# Editing a minibinder against ORF084 from Staphylococcus phage Twort

Target ORF084: MSKLDLLKDIDIVEYLEERDVVEGVVGKHNVTVRKVLDSEYVITVEGVKYEKVEGFDLLVELYQIKYFTKEDMNKKLEKISSDIQKVKLEKELREELNSLLKGIEENLVHIKALLLTSEEQGYTQNLFKLNTGYESIKIMNDIIKFIKHK

Starting minibinder: MEELMRLIKGGLTPEERKDLIRYIIRKAKEVQREIRALPPEDIIEILRKQHNVNVYLRLLKAAVEGQ

Predicted complex (target, then binder):
Amino acid sequence: MSKLDLLKDIDIVEYLEERDVVEGVVGKHNVTVRKVLDSEYVITVEGVKYEKVEGFDLLVELYQIKYFTKEDMNKKLEKISSDIQKVKLEKELREELNSLLKGIEENLVHIKALLLTSEEQGYTQNLFKLNTGYESIKIMNDIIKFIKHK
Amino acid sequence: MEELMRLIKGGLTPEERKDLIRYIIRKAKEVQREIRALPPEDIIEILRKQHNVNVYLRLLKAAVEGQ
């Protein structure tokens, strides 16, 4: 039947208070989250064990799975590139945009290489330092200030 | 986020929109350069900055499509 979206359809921490495991999707990936202790979880993405994380970090890690998975990055870039190519832009803006998109493509190659090695580099120990919600708010506020100052 | 997207899509003059597009491109390029300057072992900071690029891209898409 329809799959459970682990970020949209439930409060996954509350859901796992009375259950040991939940299966569903994060973005377009099949994800299983298993509770191993009251505040410790193991995440499996597409059948491959991903991370053991503590409670607060569970949501951060699931969000990272949504945004930094290979499929999600590729699909997002392809759609953005297609949508942008449909819009008429001044030549100068088109050149700046193309330069940006080229740089993004190069960075994705770099990031892919790093992710292939990250499990051996203690990746889990650094998950707490991701603070993507705060970063998103900072960026949005910066854009609002730019718009209003003009 | 939804309120900002509505403003970007429909609340700007053409000149304001062009300035915003240029600004977002500049900011995203700055973040890309920061990613390349990071040591490869600083995976978390690299991923955080890539998230920031993705946020700028979503905002850029809204700005471009609002023309």

All structures and binding outcomes here were computed, and no affinity measurement backs them.

## Round 1: Ile43Leu + Leu59Phe

In the binder's third helix, Ile43 lay against the target's Leu114 and Tyr123, while Leu59 only grazed Ile139 and Ile143. The pair scored level with the starting design, which remained the current lead.

Leu43 kept both partners and added Ser118, and the larger Phe59 settled against the target's Ile139, Met140 and Ile143. However, binder Tyr23 lost its hydrogen bond to Asp142 and its contact with Ile143, which may have offset the added packing.

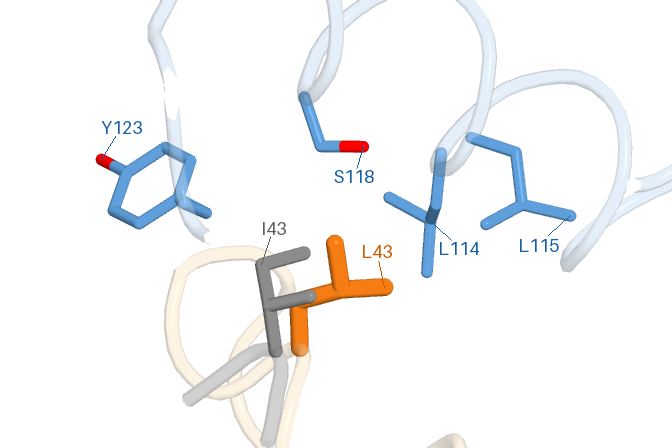
Ile43Leu beside target Leu114, Leu115, Ser118 and Tyr123, with the old side chain gray, the new one orange and target residues blue. Throughout, dashed lines are the polar contacts of just the one model drawn; the text follows the consensus of the predictions, so the two can differ.

## Round 2: Asp19Asn + Ile44Leu

Asp19, in the second helix, touched the target's Phe146 and formed a salt bridge with Lys150. Ile44, in the third, met Tyr123, Asn126 and Leu127. Predicted binding was essentially unchanged, and neither edit was kept.

Uncharged Asn19 retained only Phe146, while Leu44 touched the target's Asn126 and Leu130. The salt bridge appeared dispensable, as ion pairs exposed to water often are.

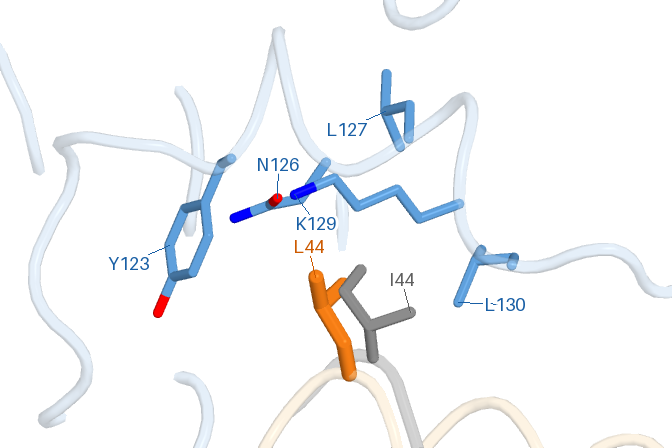
Ile44Leu with target Tyr123, Asn126, Leu127, Lys129 and Leu130.

## Round 3: Ile25Val + Lys29Gln

One turn apart on the second helix, Ile25 rested on the target's Glu96, Leu97 and Leu100, and Lys29 touched Leu100 and hydrogen-bonded to Ser99. By the model, the variant was about as likely to bind as the current lead, which stayed.

The shorter Val25 lost Leu97, and Gln29 bonded to the target's Glu96 backbone instead of Ser99. Both still covered Leu100, perhaps preserving enough of this hydrophobic patch.

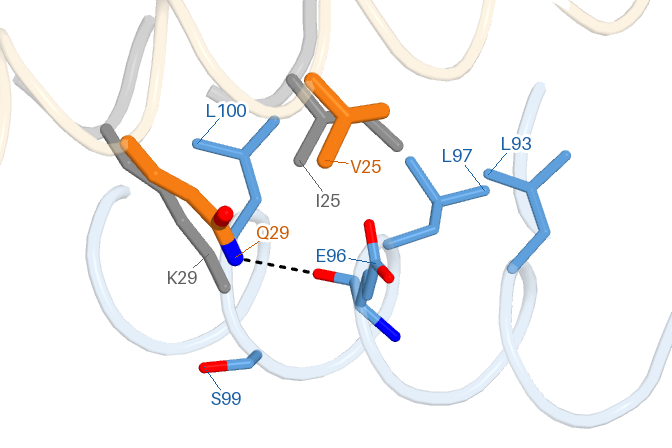
Ile25Val + Lys29Gln with target Leu93, Glu96, Leu97, Ser99 and Leu100.

## Round 4: Arg36Lys + Leu47Ala

Arg36, late in the second helix, formed a salt bridge with the target's Glu106 and hydrogen bonds to Asn107 and the Gly103 backbone. Leu47, in the third, leaned on Tyr123. These edits were predicted to weaken binding and were dropped.

The variant could not be placed reliably, so its contacts were unknown. Lysine offers fewer hydrogen-bond donors than arginine, and alanine removes most of leucine's bulk, so either could have contributed.

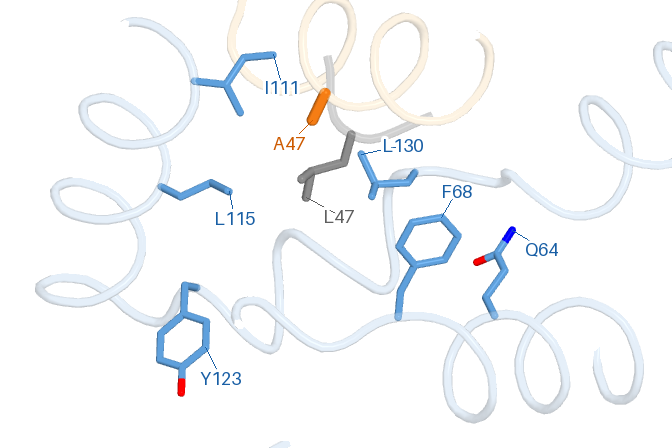
Leu47Ala with target Gln64, Phe68, Ile111, Leu115, Tyr123 and Leu130.

## Round 5: Leu4Ile + Arg22Lys

Leu4, in the first helix, sat against the target's Met140, Ile143 and Ile144, and Arg22, in the second, against Leu93. No real change in affinity was expected, and the current lead stood.

Ile4 and Lys22 kept the same partners. An equally sized hydrophobe and another long basic side chain apparently did the same jobs.

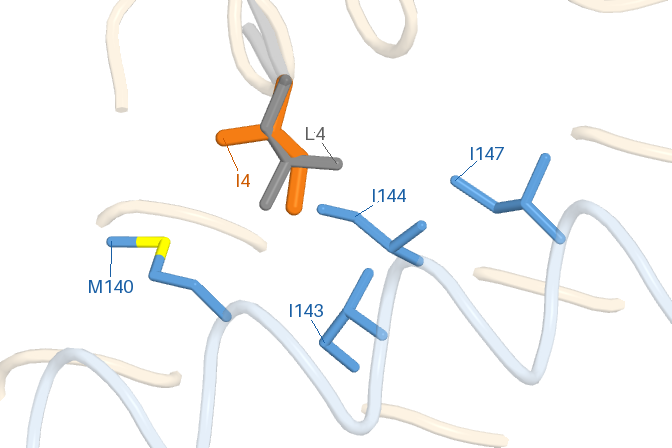
Leu4Ile with target Met140, Ile143, Ile144 and Ile147.

## Round 6: Arg36His + Ile46Asn

Arg36 had polar links to the target's Gly103, Glu106 and Asn107, while Ile46, in the third helix, touched Ile111. In silico, the variant matched the current lead without replacing it.

His36 only brushed Asn107, and Asn46 had no lasting partner. Binder Gln32 shifted its hydrogen bonding from the target's Leu100 to Gly103 and Asn107, possibly standing in for the arginine. Neither original side chain seemed essential.

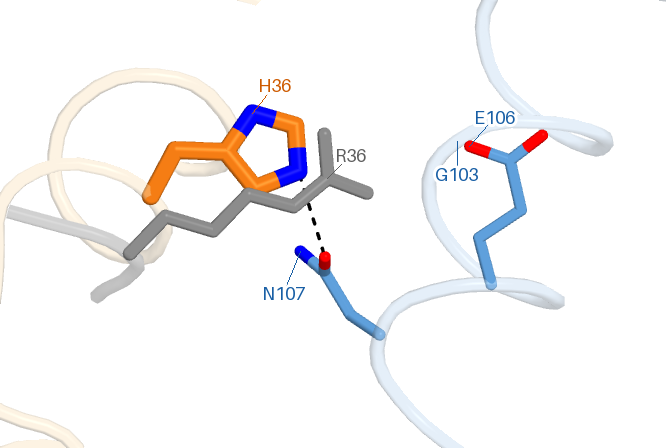
Arg36His with target Gly103, Glu106 and Asn107.

## Round 7: Ile44Glu + Leu47Ala

Both binder residues contacted the target's Tyr123, and Ile44 also reached Asn126 and Leu127. The variant scored below the current lead and was set aside.

Glu44 touched only Asn126 and Ala47 only Leu127, so neither met Tyr123. Both designs containing Ala47 had now fared worse, suggesting that this position needed a longer side chain, although the edit was never tested alone.

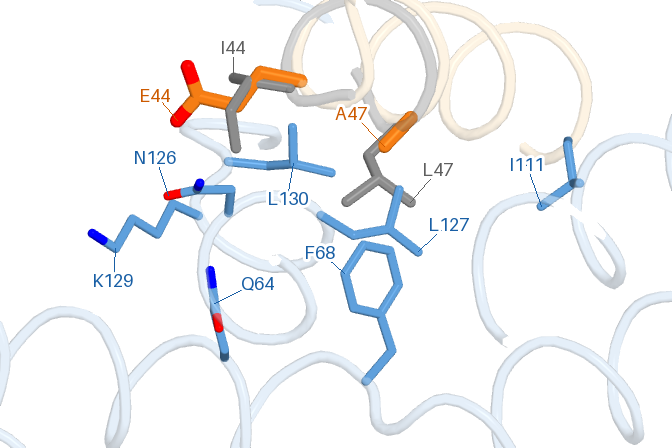
Leu47Ala + Ile44Glu with target Gln64, Phe68, Ile111, Asn126, Leu127, Lys129 and Leu130.

## Round 8: Arg36Ala + Tyr56Ile

Arg36 bonded to the target's Gly103, Glu106 and Asn107, and Tyr56, in the third helix, lay on Ile139. The combination was expected to reduce affinity and was not carried forward.

No dependable structure of the complex emerged. Since histidine had been tolerated at binder position 36, losing the aromatic ring at 56 was a plausible cause, but alanine's small size could also have mattered.

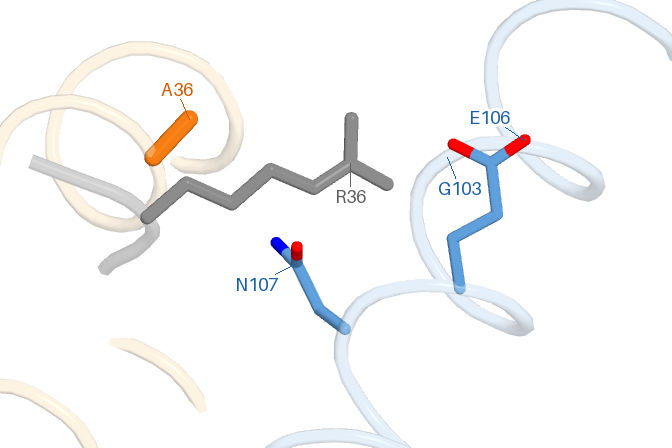
Arg36Ala with target Gly103, Glu106 and Asn107.

## Round 9: Arg36Gln + Ile44Leu

These edits replaced the arginine beside the target's Glu106 and Asn107 and the isoleucine against Tyr123, Asn126 and Leu127. The result scored alongside the current lead, which was retained.

Gln36 made only glancing contact with Asn107, and Leu44 again met Asn126 and Leu130. As in round 6, binder Gln32 gained a bond to the target's Gly103 backbone, which may have compensated. A positive charge at 36 looked optional.

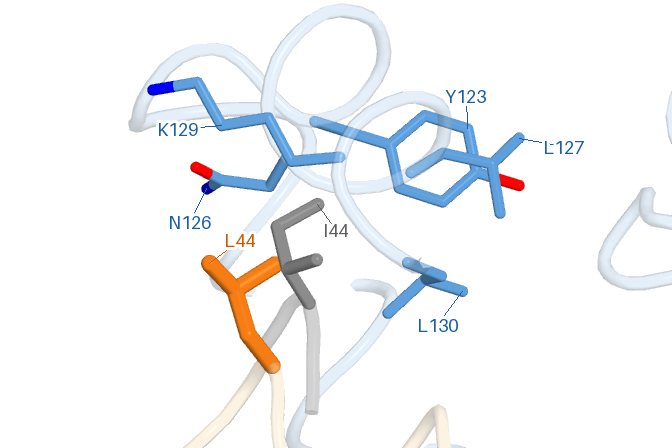
Ile44Leu with target Tyr123, Asn126, Leu127, Lys129 and Leu130.

## Round 10: Ile44Thr + Lys61Tyr

Ile44 adjoined the target's Tyr123, Asn126 and Leu127. Farther along the third helix, Lys61 touched Ile80 and formed a salt bridge with Asp83. Binding was predicted to hold steady, and the edits were left behind.

Thr44 contacted only Lys129, while Tyr61 lay against the target's Asp83 and Ile84. Binder Arg58 picked up Ile80, and Gln67 bonded to the target's Lys88 backbone. These gains may have balanced the lost ion pair.

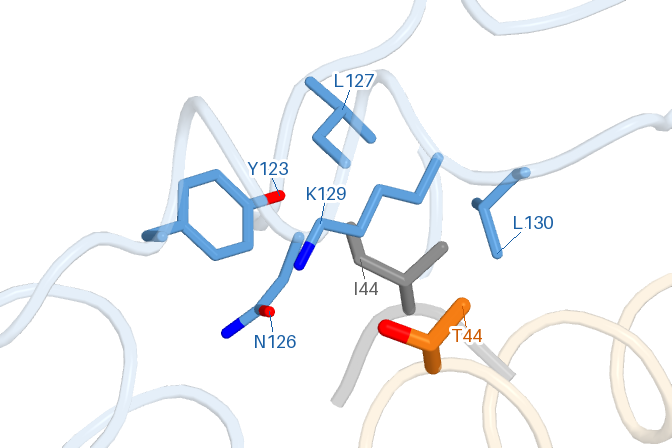
Ile44Thr with target Tyr123, Asn126, Leu127, Lys129 and Leu130.

## Round 11: Leu47Glu + Val55Glu

Two hydrophobic residues of the third helix became acidic: Leu47, against the target's Tyr123, and Val55, against Ile139. The variant outperformed the current lead in silico and took its place.

Glu55 kept Ile139 and hydrogen-bonded to the target's Ser136, whereas Glu47 only skimmed Leu115 and Leu130. Binder Gln50 gained a hydrogen bond to Asn74, Val53 reached Leu77, and the Gln32 backbone bonded to Asn107. The benefit may have come from a reseating of the binder, but this round could not apportion it between the edits.

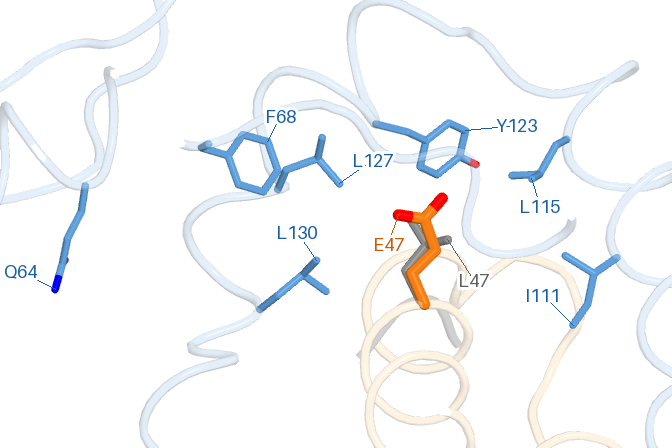
Leu47Glu with target Gln64, Phe68, Ile111, Leu115, Tyr123, Leu127 and Leu130.

## Round 12: Glu55Val + Leu59Phe

Glu55, which bonded to the target's Ser136 and touched Ile139, reverted to valine. Leu59, one turn away, had scarcely reached Ile139 and Ile143. Together the edits were predicted to strengthen binding, and this design became the current lead.

Val55 retained Ile139, while Phe59 spread across the target's Ile139, Met140 and Ile143. Binder Glu47 closed on Leu115 and Arg22 paired with Glu96, though Tyr23 again lost Asp142. The ring plausibly filled this hydrophobic surface better, yet it had brought no net gain in round 1, so any benefit seemed to depend on the accompanying residues.

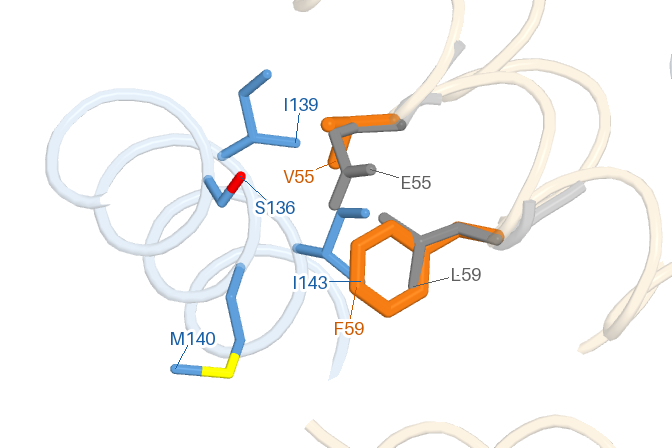
Glu55Val + Leu59Phe with target Ser136, Ile139, Met140 and Ile143.

## Round 13: Ile25Phe + Ala28Ser

In the second helix, Ile25 contacted the target's Glu96, Leu97 and Leu100, and Ala28 also met Leu100. The model made this variant far less likely to bind, and it was discarded.

Its position on the target was too uncertain to assign contacts. As the smaller valine had been accepted at 25, phenylalanine may have crowded the site. Serine may also have hurt by bringing a hydroxyl against the target's Leu100.

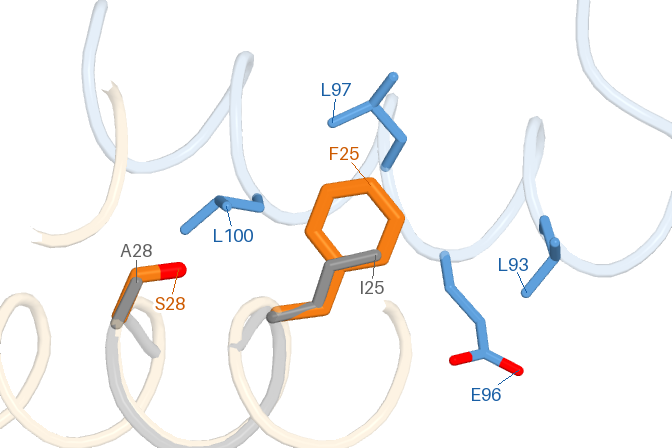
Ile25Phe + Ala28Ser, laid onto the earlier design's pose, with target Leu93, Glu96, Leu97 and Leu100.

## Round 14: Ile46Val + Glu47Asp

Each edit removed one carbon, from Ile46 against the target's Ile111 and from Glu47 against Leu115, Leu127 and Leu130. The variant scored far below the current lead and was not adopted.

The model found no trustworthy binding arrangement. Binder position 46 had tolerated asparagine, so Asp47 was the likelier, though unproven, cause. Aspartate is less favorable in helices and holds its charge on a shorter stem, leaving less nonpolar surface for the target's leucines.

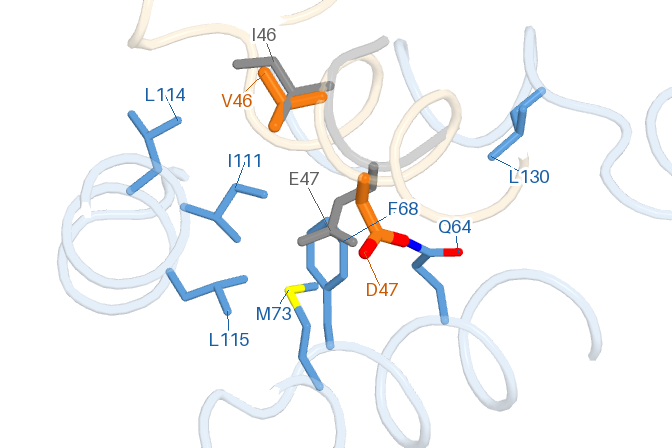
Glu47Asp + Ile46Val with target Gln64, Phe68, Met73, Ile111, Leu114, Leu115 and Leu130.

## Round 15: Gln32Ala + Ile35Val

On the second helix, Gln32 touched the target's Ile104 and bonded through its own backbone to Asn107. Ile35 lay at the fringe of Asn107 and Ile111. Expected affinity stayed about the same, as did the current lead.

Ala32 preserved the backbone bond, which needed no particular side chain, and Val35 contacted Asn107. That may explain why the trimming was tolerated, helped perhaps by binder Tyr23 regaining the target's Asp142.

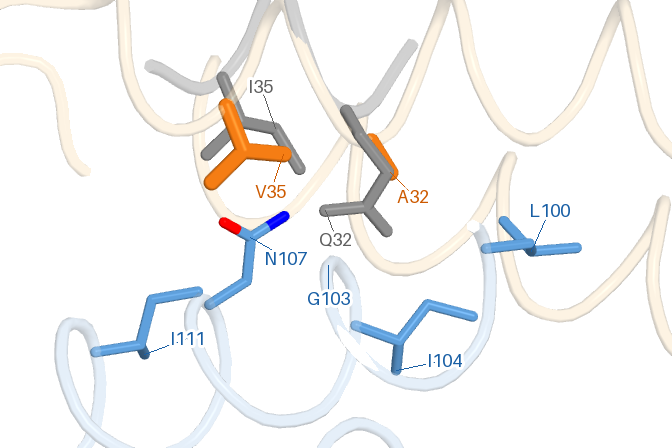
Gln32Ala + Ile35Val with target Leu100, Gly103, Ile104, Asn107 and Ile111.

## Round 16: Lys29His + Leu60Ile

Lys29 hydrogen-bonded to the target's Ser99 and touched Leu100, while Leu60, in the third helix, rested on Ile84. The pair underperformed by a wide margin in silico and was rejected.

His29 stayed against both partners but bonded to the target's Glu96 backbone, as the tolerated Gln29 had. Ile60 only grazed Ile84, Leu97 and Leu100, and binder Ile21 and Asp19 lost Leu93 and Lys150, respectively. Isoleucine's branching near the backbone may have disturbed the fit, but the contacts did not fully explain so large a drop.

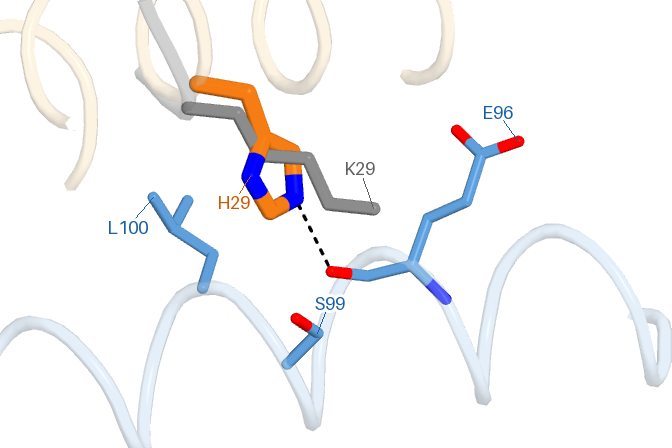
Lys29His with target Glu96, Ser99 and Leu100.

## Round 17: Arg6Lys + Val55Glu

Arg6, in the first helix, had no consistent target partner, and Val55 touched the target's Ile139. Predicted binding was comparable to that of the current lead, which was kept.

Lys6 likewise made no lasting contact, and Glu55 restored the hydrogen bond to the target's Ser136 without evident benefit. With valine and glutamate apparently interchangeable at 55, Glu47 and Phe59 became the likelier sources of the gains in rounds 11 and 12.

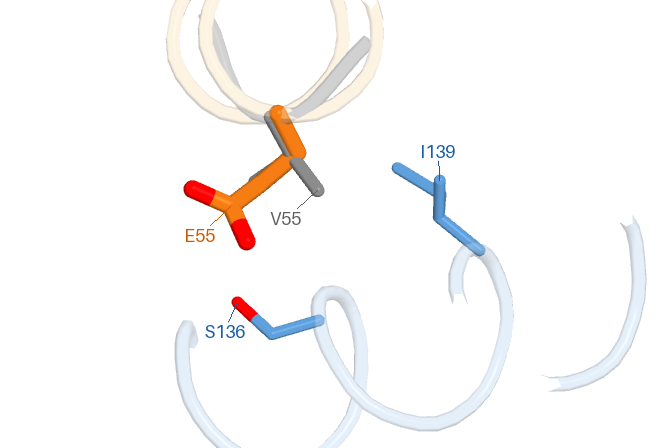
Val55Glu with target Ser136 and Ile139.

## The final design

The best design came from round 12 and differed from the start by Leu47Glu + Leu59Phe. It scored far above the starting design, and its interface was predicted with confidence.

Final minibinder: MEELMRLIKGGLTPEERKDLIRYIIRKAKEVQREIRALPPEDIIEIERKQHNVNVYLRFLKAAVEGQ

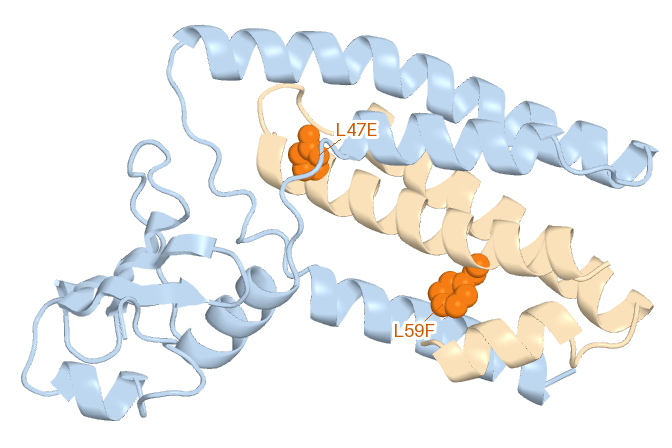
The whole final complex, with the target pale blue, the binder pale orange and the side chains that differ from the start as orange spheres.

## What the predictions favored against ORF084

The modelled interface relied largely on hydrophobic contact with the target's helices. Binder Leu4, Val55, Tyr56 and Phe59 covered the surface from Ile139 to Ile144, while Ile21, Ile25 and Ala28 covered Leu93, Leu97 and Leu100. Leu57, Leu60 and Lys61 met Ile80 and Ile84. Binder Gln50, His51 and Asn52, never edited, supplied hydrogen bonds to Asn74, Ser136 and Glu135.

The predictions favored glutamate at binder position 47, long enough to reach the target's Leu115, Leu127 and Leu130, together with phenylalanine at 59. They also supported keeping a modest aliphatic residue at 25, alanine at 28, tyrosine at 56 and leucine at 60. Positions 19, 32, 36, 44, 46, 55 and 61 each accepted a change of chemistry, and the salt bridges at 19, 36 and 61 appeared expendable.

The predictions argued against short side chains at 47 and against Ile25Phe + Ala28Ser, Lys29His + Leu60Ile and Arg36Ala + Tyr56Ile. Because every round made two edits, these preferences remained inferences about individual positions.